# Tuning a minibinder for an Olsenella 8-oxo-dGTP diphosphatase

A methionine, long, flexible and oily, sits on a helix of the 8-oxo-dGTP diphosphatase from Olsenella. That helix and a nearby strand form the target site for a 72-residue minibinder.

Target sequence: MAETIHVVAAIIERNGRVFCAQRGCGALAGGWEFPGGKVEPGETAESALRREVREELGCKLSTMWYLDTVDYDYPDFHLHMDCYVATLAEGEEPQSLEHRDTRWMGRDDLMSVEWLPADRGLVMGLGVAWEEIFSVAHL

Starting binder: DEEEEEEEDLAMYRKLAAKYQRRFNRYLRRFKRNAEEGADDEELEELLKRIERYAIILVAIARAIAELEARQ

Predicted starting complex, target first:
Amino acid sequence: MAETIHVVAAIIERNGRVFCAQRGCGALAGGWEFPGGKVEPGETAESALRREVREELGCKLSTMWYLDTVDYDYPDFHLHMDCYVATLAEGEEPQSLEHRDTRWMGRDDLMSVEWLPADRGLVMGLGVAWEEIFSVAHL
Amino acid sequence: DEEEEEEEDLAMYRKLAAKYQRRFNRYLRRFKRNAEEGADDEELEELLKRIERYAIILVAIARAIAELEARQ
Repeated sequence: MAETIHVVAAIIERNGRVFCAQRGCGALAGGWEFPGGKVEPGETAESALRREVREELGCKLSTMWYLDTVDYDYPDFHLHMDCYVATLAEGEEPQSLEHRDTRWMGRDDLMSVEWLPADRGLVMGLGVAWEEIFSVAHL
Repeated sequence: DEEEEEEEDLAMYRKLAAKYQRRFNRYLRRFKRNAEEGADDEELEELLKRIERYAIILVAIARAIAELEARQ
């Protein structure tokens, strides 16, 4: 029975772009993802997301709302990833503290990089419903 | 090739639509239940905002599906 790993991911939007990061190490190194990480015992998803973004990017989030959950089977574990659309607190600028590369990508740039297998459907959904997900009028 | 990519896109969009439909249905049921239990207006309005958000995402996906199907 494969272990389930509960992670959170922040889809950080700013000025019509989303913040994307390339993994630097591990079995999935080189693949692109959204910032985030494991939810620790006793921690809420929101608390985990704020902690991980602070650790990886040196930033404080402002708003976040739950978008979707990705369930994906890797060979050695099952990924359960809760995905949030988020914004940065005023004046914050992400730093690449743990990633090989980072980019702010617009709608038309998303497919210019190689996403981790688990993230591909999420990214396609962002591309197809970009205005609906990121429009200021409904958030 | 281009046609094969369109079939893969269509399959993914249908999967995404199913996921967002499930979220929409879940929030709608929660709204109905909370309204029956006497939840205040602010709580109900927040649920309605979430329901509306998923509804407009579903419309965007449905348009993409319809466009791909029309090209077959």

The binder's first helix meets that methionine, Met124, and the target strand around Asp68. Its second helix reaches the same strand and the target helix around Glu132.

All structures here are computed, and each outcome is a model's judgment of the interface, not a measurement. Every candidate makes changes to the binder and is compared with the reference, the best design so far.

1. The first candidate combines M12H, Y13W and I56V. Met12 and Tyr13 both rest on the target's Met124, while Ile56 touches its Glu132 and His138. The predicted effect is strongly negative, and no reliable binding pose emerges. A polar histidine or bulky tryptophan may fit poorly around the methionine.

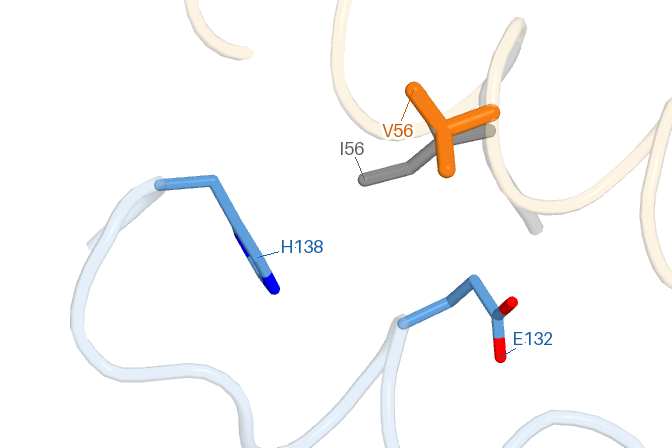
I56V overlaid on the reference pose near Glu132 and His138, with the old side chain gray, the new one orange and target residues blue. Each close-up shows one of several predicted models, with close polar atoms joined by dashes; a bond that most other predictions lack is treated as absent in the text.

2. Next come M12I and Y20A. Met12 lies against the target's Gly121 and Met124, and Tyr20 covers its Leu67 and Asp68. The pair has a large negative predicted effect, leaving the binder's placement uncertain. Alanine cannot replace a ring's surface, and branched isoleucine may settle less easily than methionine.

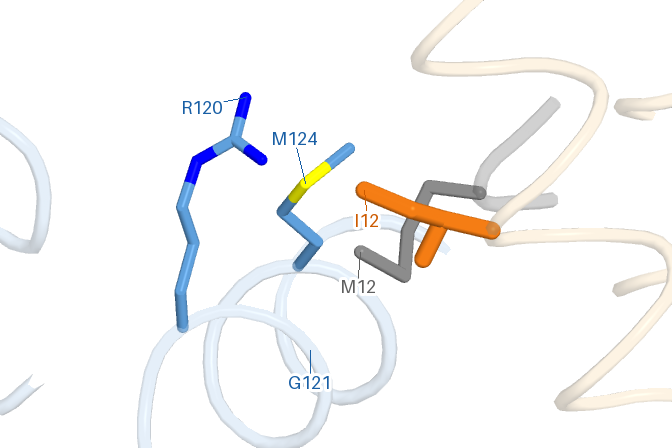
M12I beside the target's Arg120, Gly121 and Met124.

3. D9W replaces an aspartate touching the target's Met124, and Y27R a tyrosine that grazes its Tyr66. The predicted effect is sharply negative. With no dependable pose, the cause is unclear, though tryptophan demands much more room than aspartate.

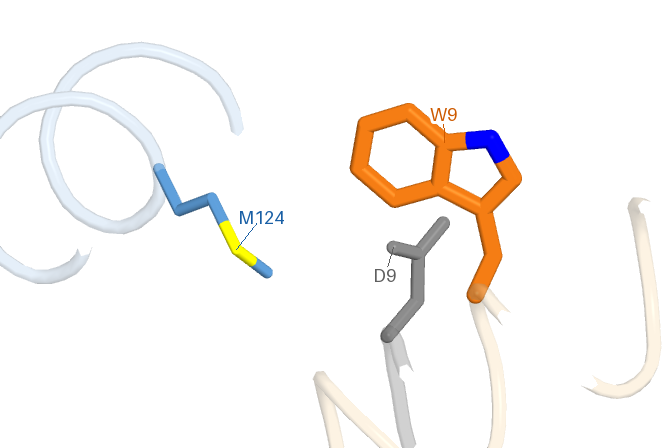
D9W next to the target's Met124.

4. This candidate carries R23A, R53H and I57A. Arg23 hydrogen-bonds to the target's Tyr66, Arg53 leans on its Trp65 and His138, and Ile57 contacts its Ala129, Glu132 and Ile133. Together their predicted effect is strongly negative, with no convincing complex. Shortening all three side chains probably removes too much contact surface.

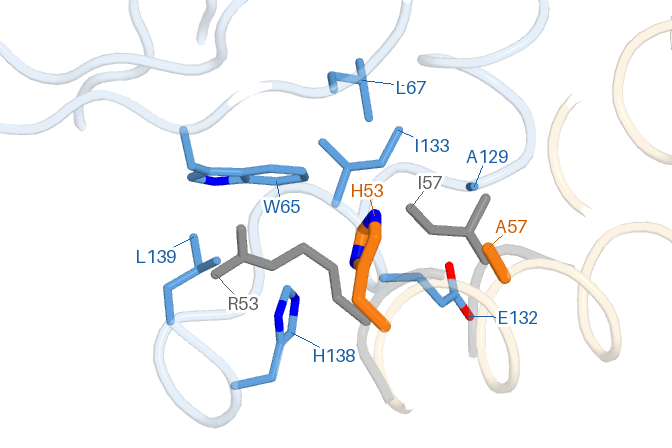
I57A and R53H overlaid on the reference pose, near the target's Trp65, Ala129, Glu132, Ile133 and His138.

5. D9M changes the aspartate beside the target's Met124, and R53T the arginine on its Trp65 and His138. The predicted effect is heavily negative, and the pose is unresolved. Threonine may be too short to lie along the tryptophan ring as arginine can.

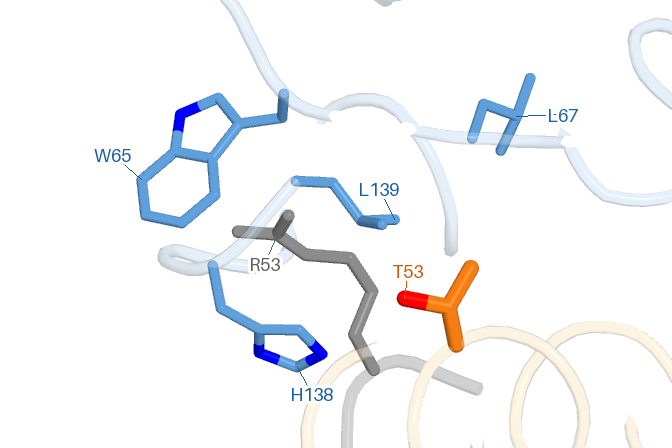
R53T near the target's Trp65, Leu67 and His138.

6. M12K and R53W alter the binder's contacts with Gly121 and Met124, and with Trp65 and His138, respectively. Again the predicted effect is very negative, without a trustworthy pose. Lysine brings charge to a nonpolar contact, and rigid tryptophan may not follow arginine's path.

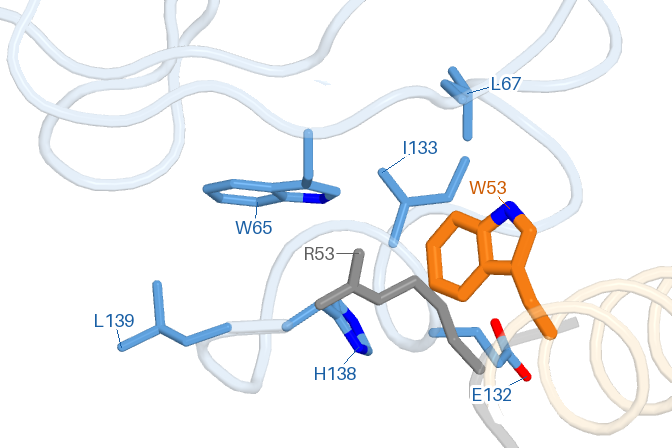
R53W among the target's Trp65, Leu67, Ile133 and His138.

7. R33A removes an arginine with no lasting target contact, while I56V trims the side chain touching the target's Glu132 and His138. The predicted effect is positive, and this becomes the reference. Val56 keeps Glu132, but both it and the binder's Arg53 leave His138. The binder's Lys19 now also packs against Asp68. Ala33 stays out of contact, so a slight reseating may explain the gain. Evidently valine can be tolerated at 56, which points to the other changes in candidate 1.

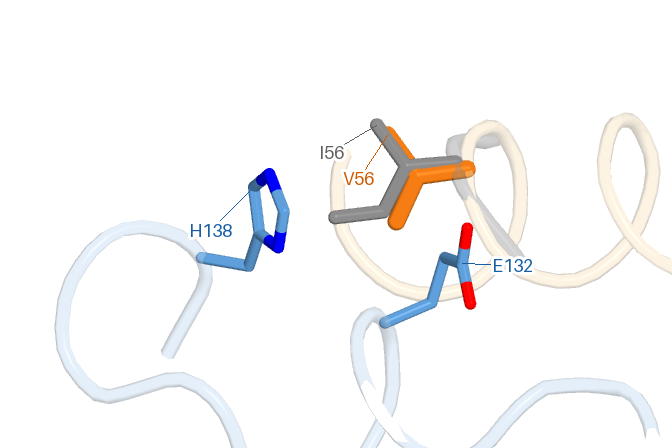
I56V beside the target's Glu132 and His138.

8. Y13F removes the hydroxyl from the ring lying on the target's Met124 and Val128, and V56R lengthens the residue touching its Glu132. A large negative effect is predicted, and the model finds no firm pose. Either the missing hydroxyl or the added bulk and charge could be responsible.

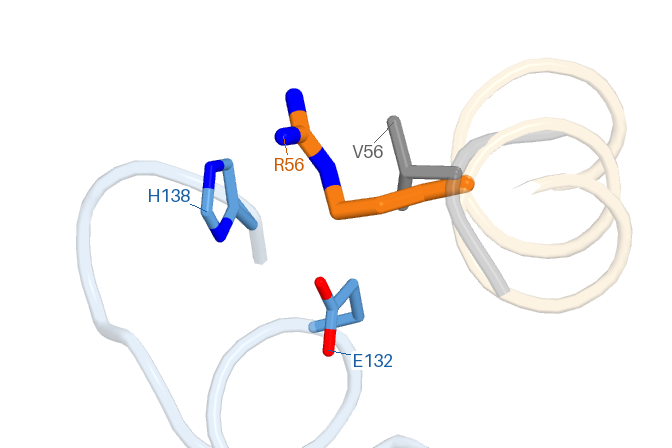
V56R overlaid on the reference pose, near the target's Glu132 and His138.

9. Here the changes are Y13L, R23Q and A60F. Tyr13 covers the target's Met124 and Val128, Arg23 bonds with its Tyr66, Asp68 and Thr69, and Ala60 sits against its Ala129 and Glu132. The predicted effect is deeply negative, with no credible pose. Phenylalanine may crowd the target helix, and glutamine cannot keep arginine's salt bridge.

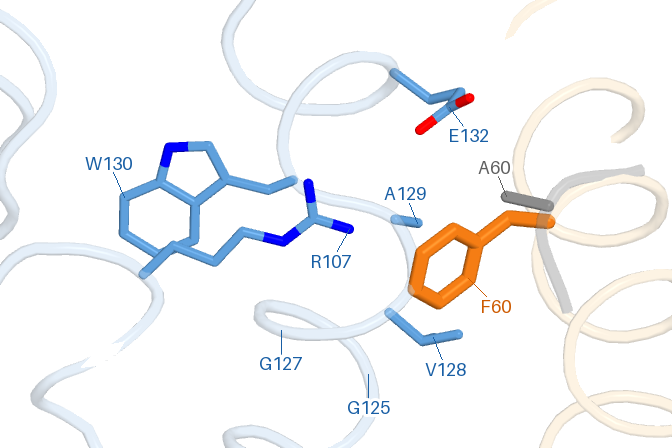
A60F overlaid on the reference pose, facing the target's Val128, Ala129 and Glu132.

10. Y13F returns with Y20A, changing the tyrosines on the target's Met124 and Val128 and on its Leu67 and Asp68. The predicted effect is strongly negative and the placement uncertain. Both changes have appeared in earlier losses, but neither alone, so blame cannot be assigned.

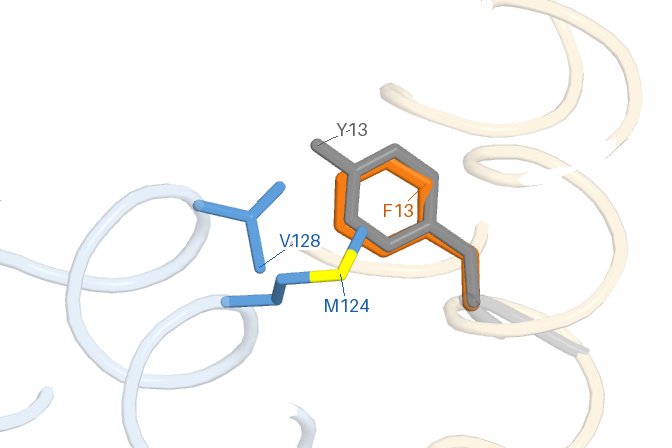
Y13F overlaid on the reference pose, beside the target's Met124 and Val128.

11. V56R is now joined by L58I and A64Y. Val56 touches the target's Glu132, Leu58 has no regular partner, and Ala64 only brushes Val128. The combination has a positive predicted effect and is carried forward. Tyr64 packs on Val128, plausibly extending the nonpolar interface, while Ile58 stays out of contact. Arg56 rests against Glu132 without a modelled salt bridge. Its acceptance here casts more suspicion on Y13F in candidate 8.

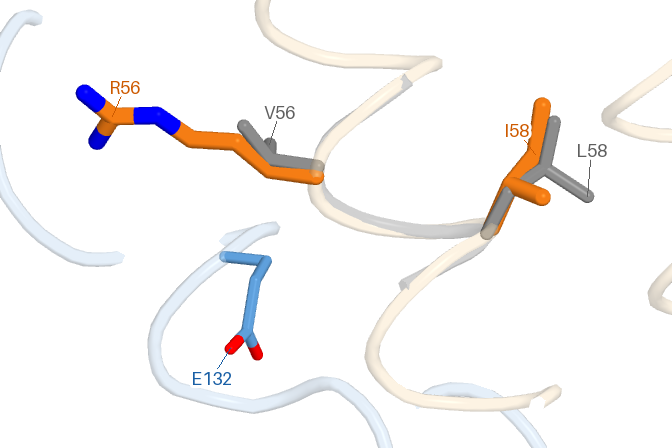
V56R and L58I, shown with the target's Glu132.

12. K19N and Y20R both face the target strand. Lys19 forms a salt bridge with Asp68 and a hydrogen bond to the Thr69 backbone, while Tyr20 covers Leu67 and Asp68. The predicted effect is negative by a wide margin. Asn19 hardly reaches Asp68. Arg20 keeps the packing and pairs with Asp68, but the binder's Arg23 loses its own salt bridge there. The new charge pair apparently cannot make up for what is lost.

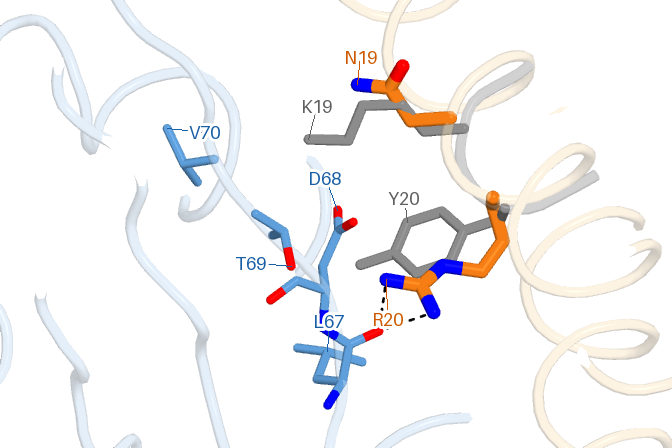
Y20R and K19N along the target's Leu67, Asp68, Thr69 and Val70.

13. Y13L shrinks the residue on the target's Met124 and Val128, and A60V enlarges the one on its Ala129 and Glu132. The predicted effect is neutral, so the reference stays. Leu13 keeps only Met124, Val60 picks up Val128, and the binder's Met12 gains Arg120. These shifts may offset one another, and they show that a ring at 13 is not essential in this setting.

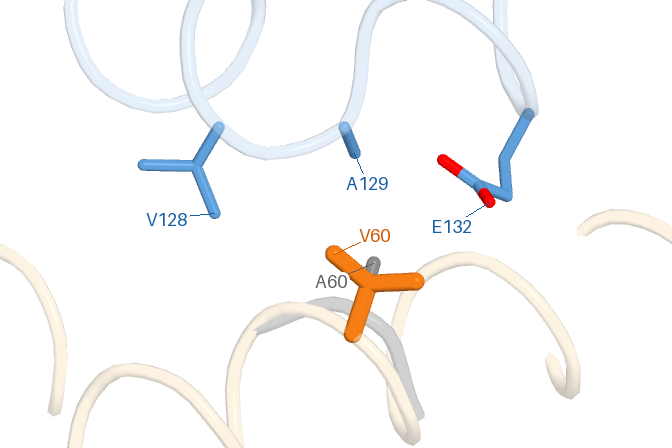
A60V against the target's Val128, Ala129 and Glu132.

14. K19Q replaces the lysine bonded to the target's Asp68 and Thr69, and I57L reshapes the contact with its Ala129, Glu132 and Ile133. This time the predicted effect is strongly negative. Gln19 hydrogen-bonds to Asp68, but the salt bridge and backbone bond disappear. Leu57 loses Ala129, and the binder's Leu16 loses Gly121. Both charge and fit may be suffering.

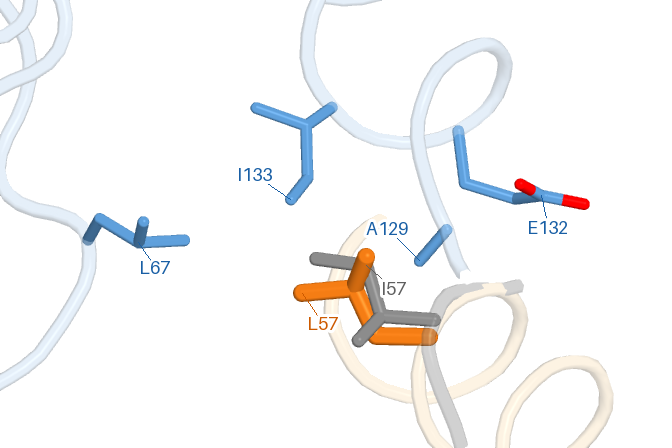
I57L near the target's Leu67, Ala129, Glu132 and Ile133.

15. Y13W and R53H change the residues on the target's Met124 and Val128 and on its Trp65. Their predicted effect is sharply negative, with no reliable pose. Tryptophan may be too broad, or histidine too short.

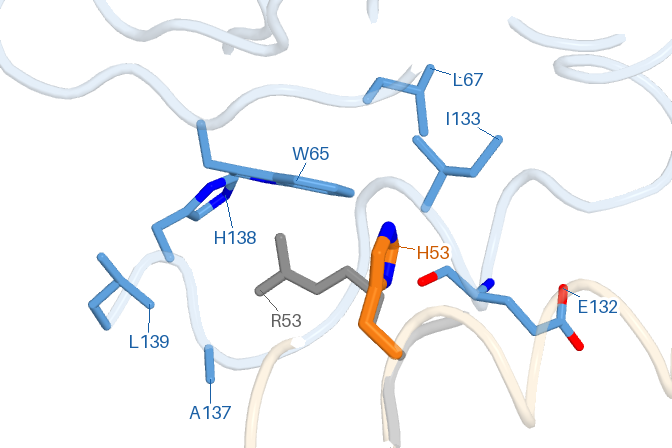
R53H overlaid on the reference pose, near the target's Trp65, Leu67 and Ile133.

16. K19L swaps out the partner of the target's Asp68 and Thr69, and Y27Q the tyrosine skimming its Tyr66. The model predicts a large negative effect and cannot place the binder with confidence. Leucine can make neither of lysine's polar bonds, a likely cost seen alongside the other losses at position 19.

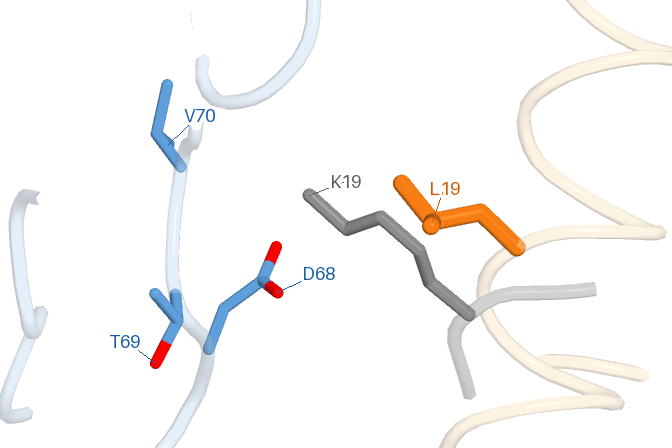
K19L facing the target's Asp68, Thr69 and Val70.

17. R23N shortens the arginine that contacts the target's Tyr66 and forms a salt bridge with its Asp68. V59G changes a valine with no steady partner. The predicted effect is positive, giving a new reference. Asn23 hydrogen-bonds to the Leu67 backbone and to Asp68, while Gly59 stays out of contact. A short amide may suit the strand edge better than glutamine or alanine would, though each was tried with different companions.

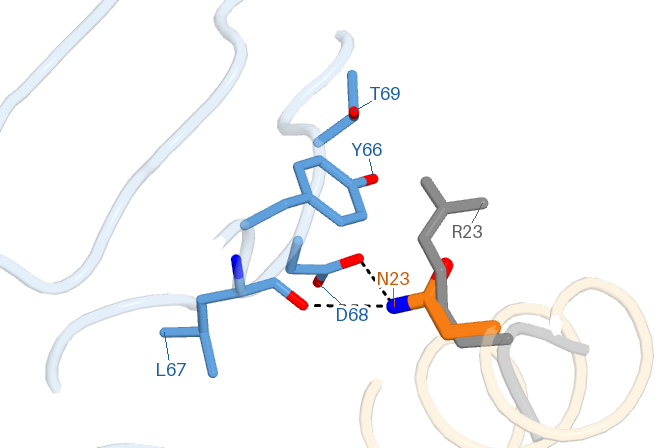
R23N beside the target's Tyr66, Leu67, Asp68 and Thr69.

18. E45L and K49S alter two second-helix residues, neither in steady contact with the target. The predicted effect is negligible, and the reference is kept. Ser49 only grazes the target's His138 and Leu45 finds no partner, so both probably lie too far out to matter.

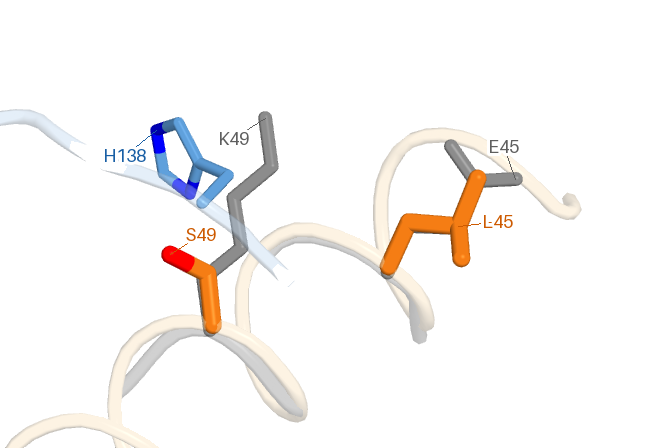
K49S and E45L, shown with the target's His138.

The best design is candidate 17, with a confidently modelled interface and predicted binding far better than the start. Its net changes are R23N, R33A, I56R, L58I, V59G and A64Y.

Final binder: DEEEEEEEDLAMYRKLAAKYQRNFNRYLRRFKANAEEGADDEELEELLKRIERYARIIGAIARYIAELEARQ

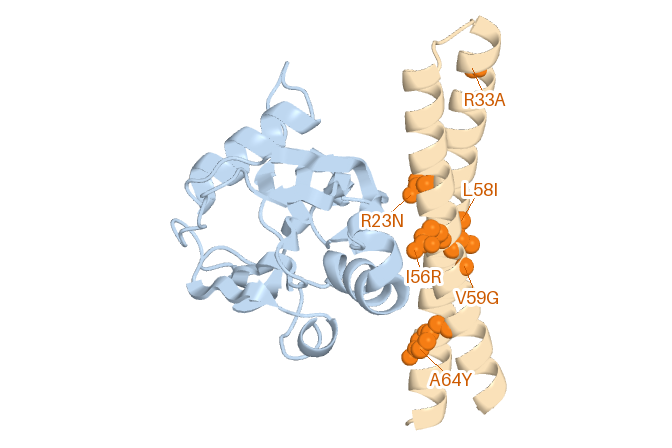
The final complex, with the target pale blue, the binder pale orange and side chains that differ from the start as orange spheres.

What does this target want? Since changes always came in groups, individual preferences are inferences. Along the target helix, the predictions favor mostly nonpolar cover: the binder's Met12, Tyr13 and Leu16 around Met124, with Asp9 beside them, Ile57 and a small residue at 60 against Ala129, and Tyr64 on Val128. Position 56, next to Glu132, accepts valine or arginine.

Along the target strand, they favor a positive charge and well-placed hydrogen bonds: the binder's Lys19 paired with Asp68, Asn23 and Tyr54 bonding to the backbone, Tyr20's ring over Leu67, and Arg53's long side chain on Trp65.

The predictions argue against removing the charge at 19, replacing Met12, Tyr20, Arg53 or Ile57, and putting tryptophan at 9 or 13 or phenylalanine at 13 or 60.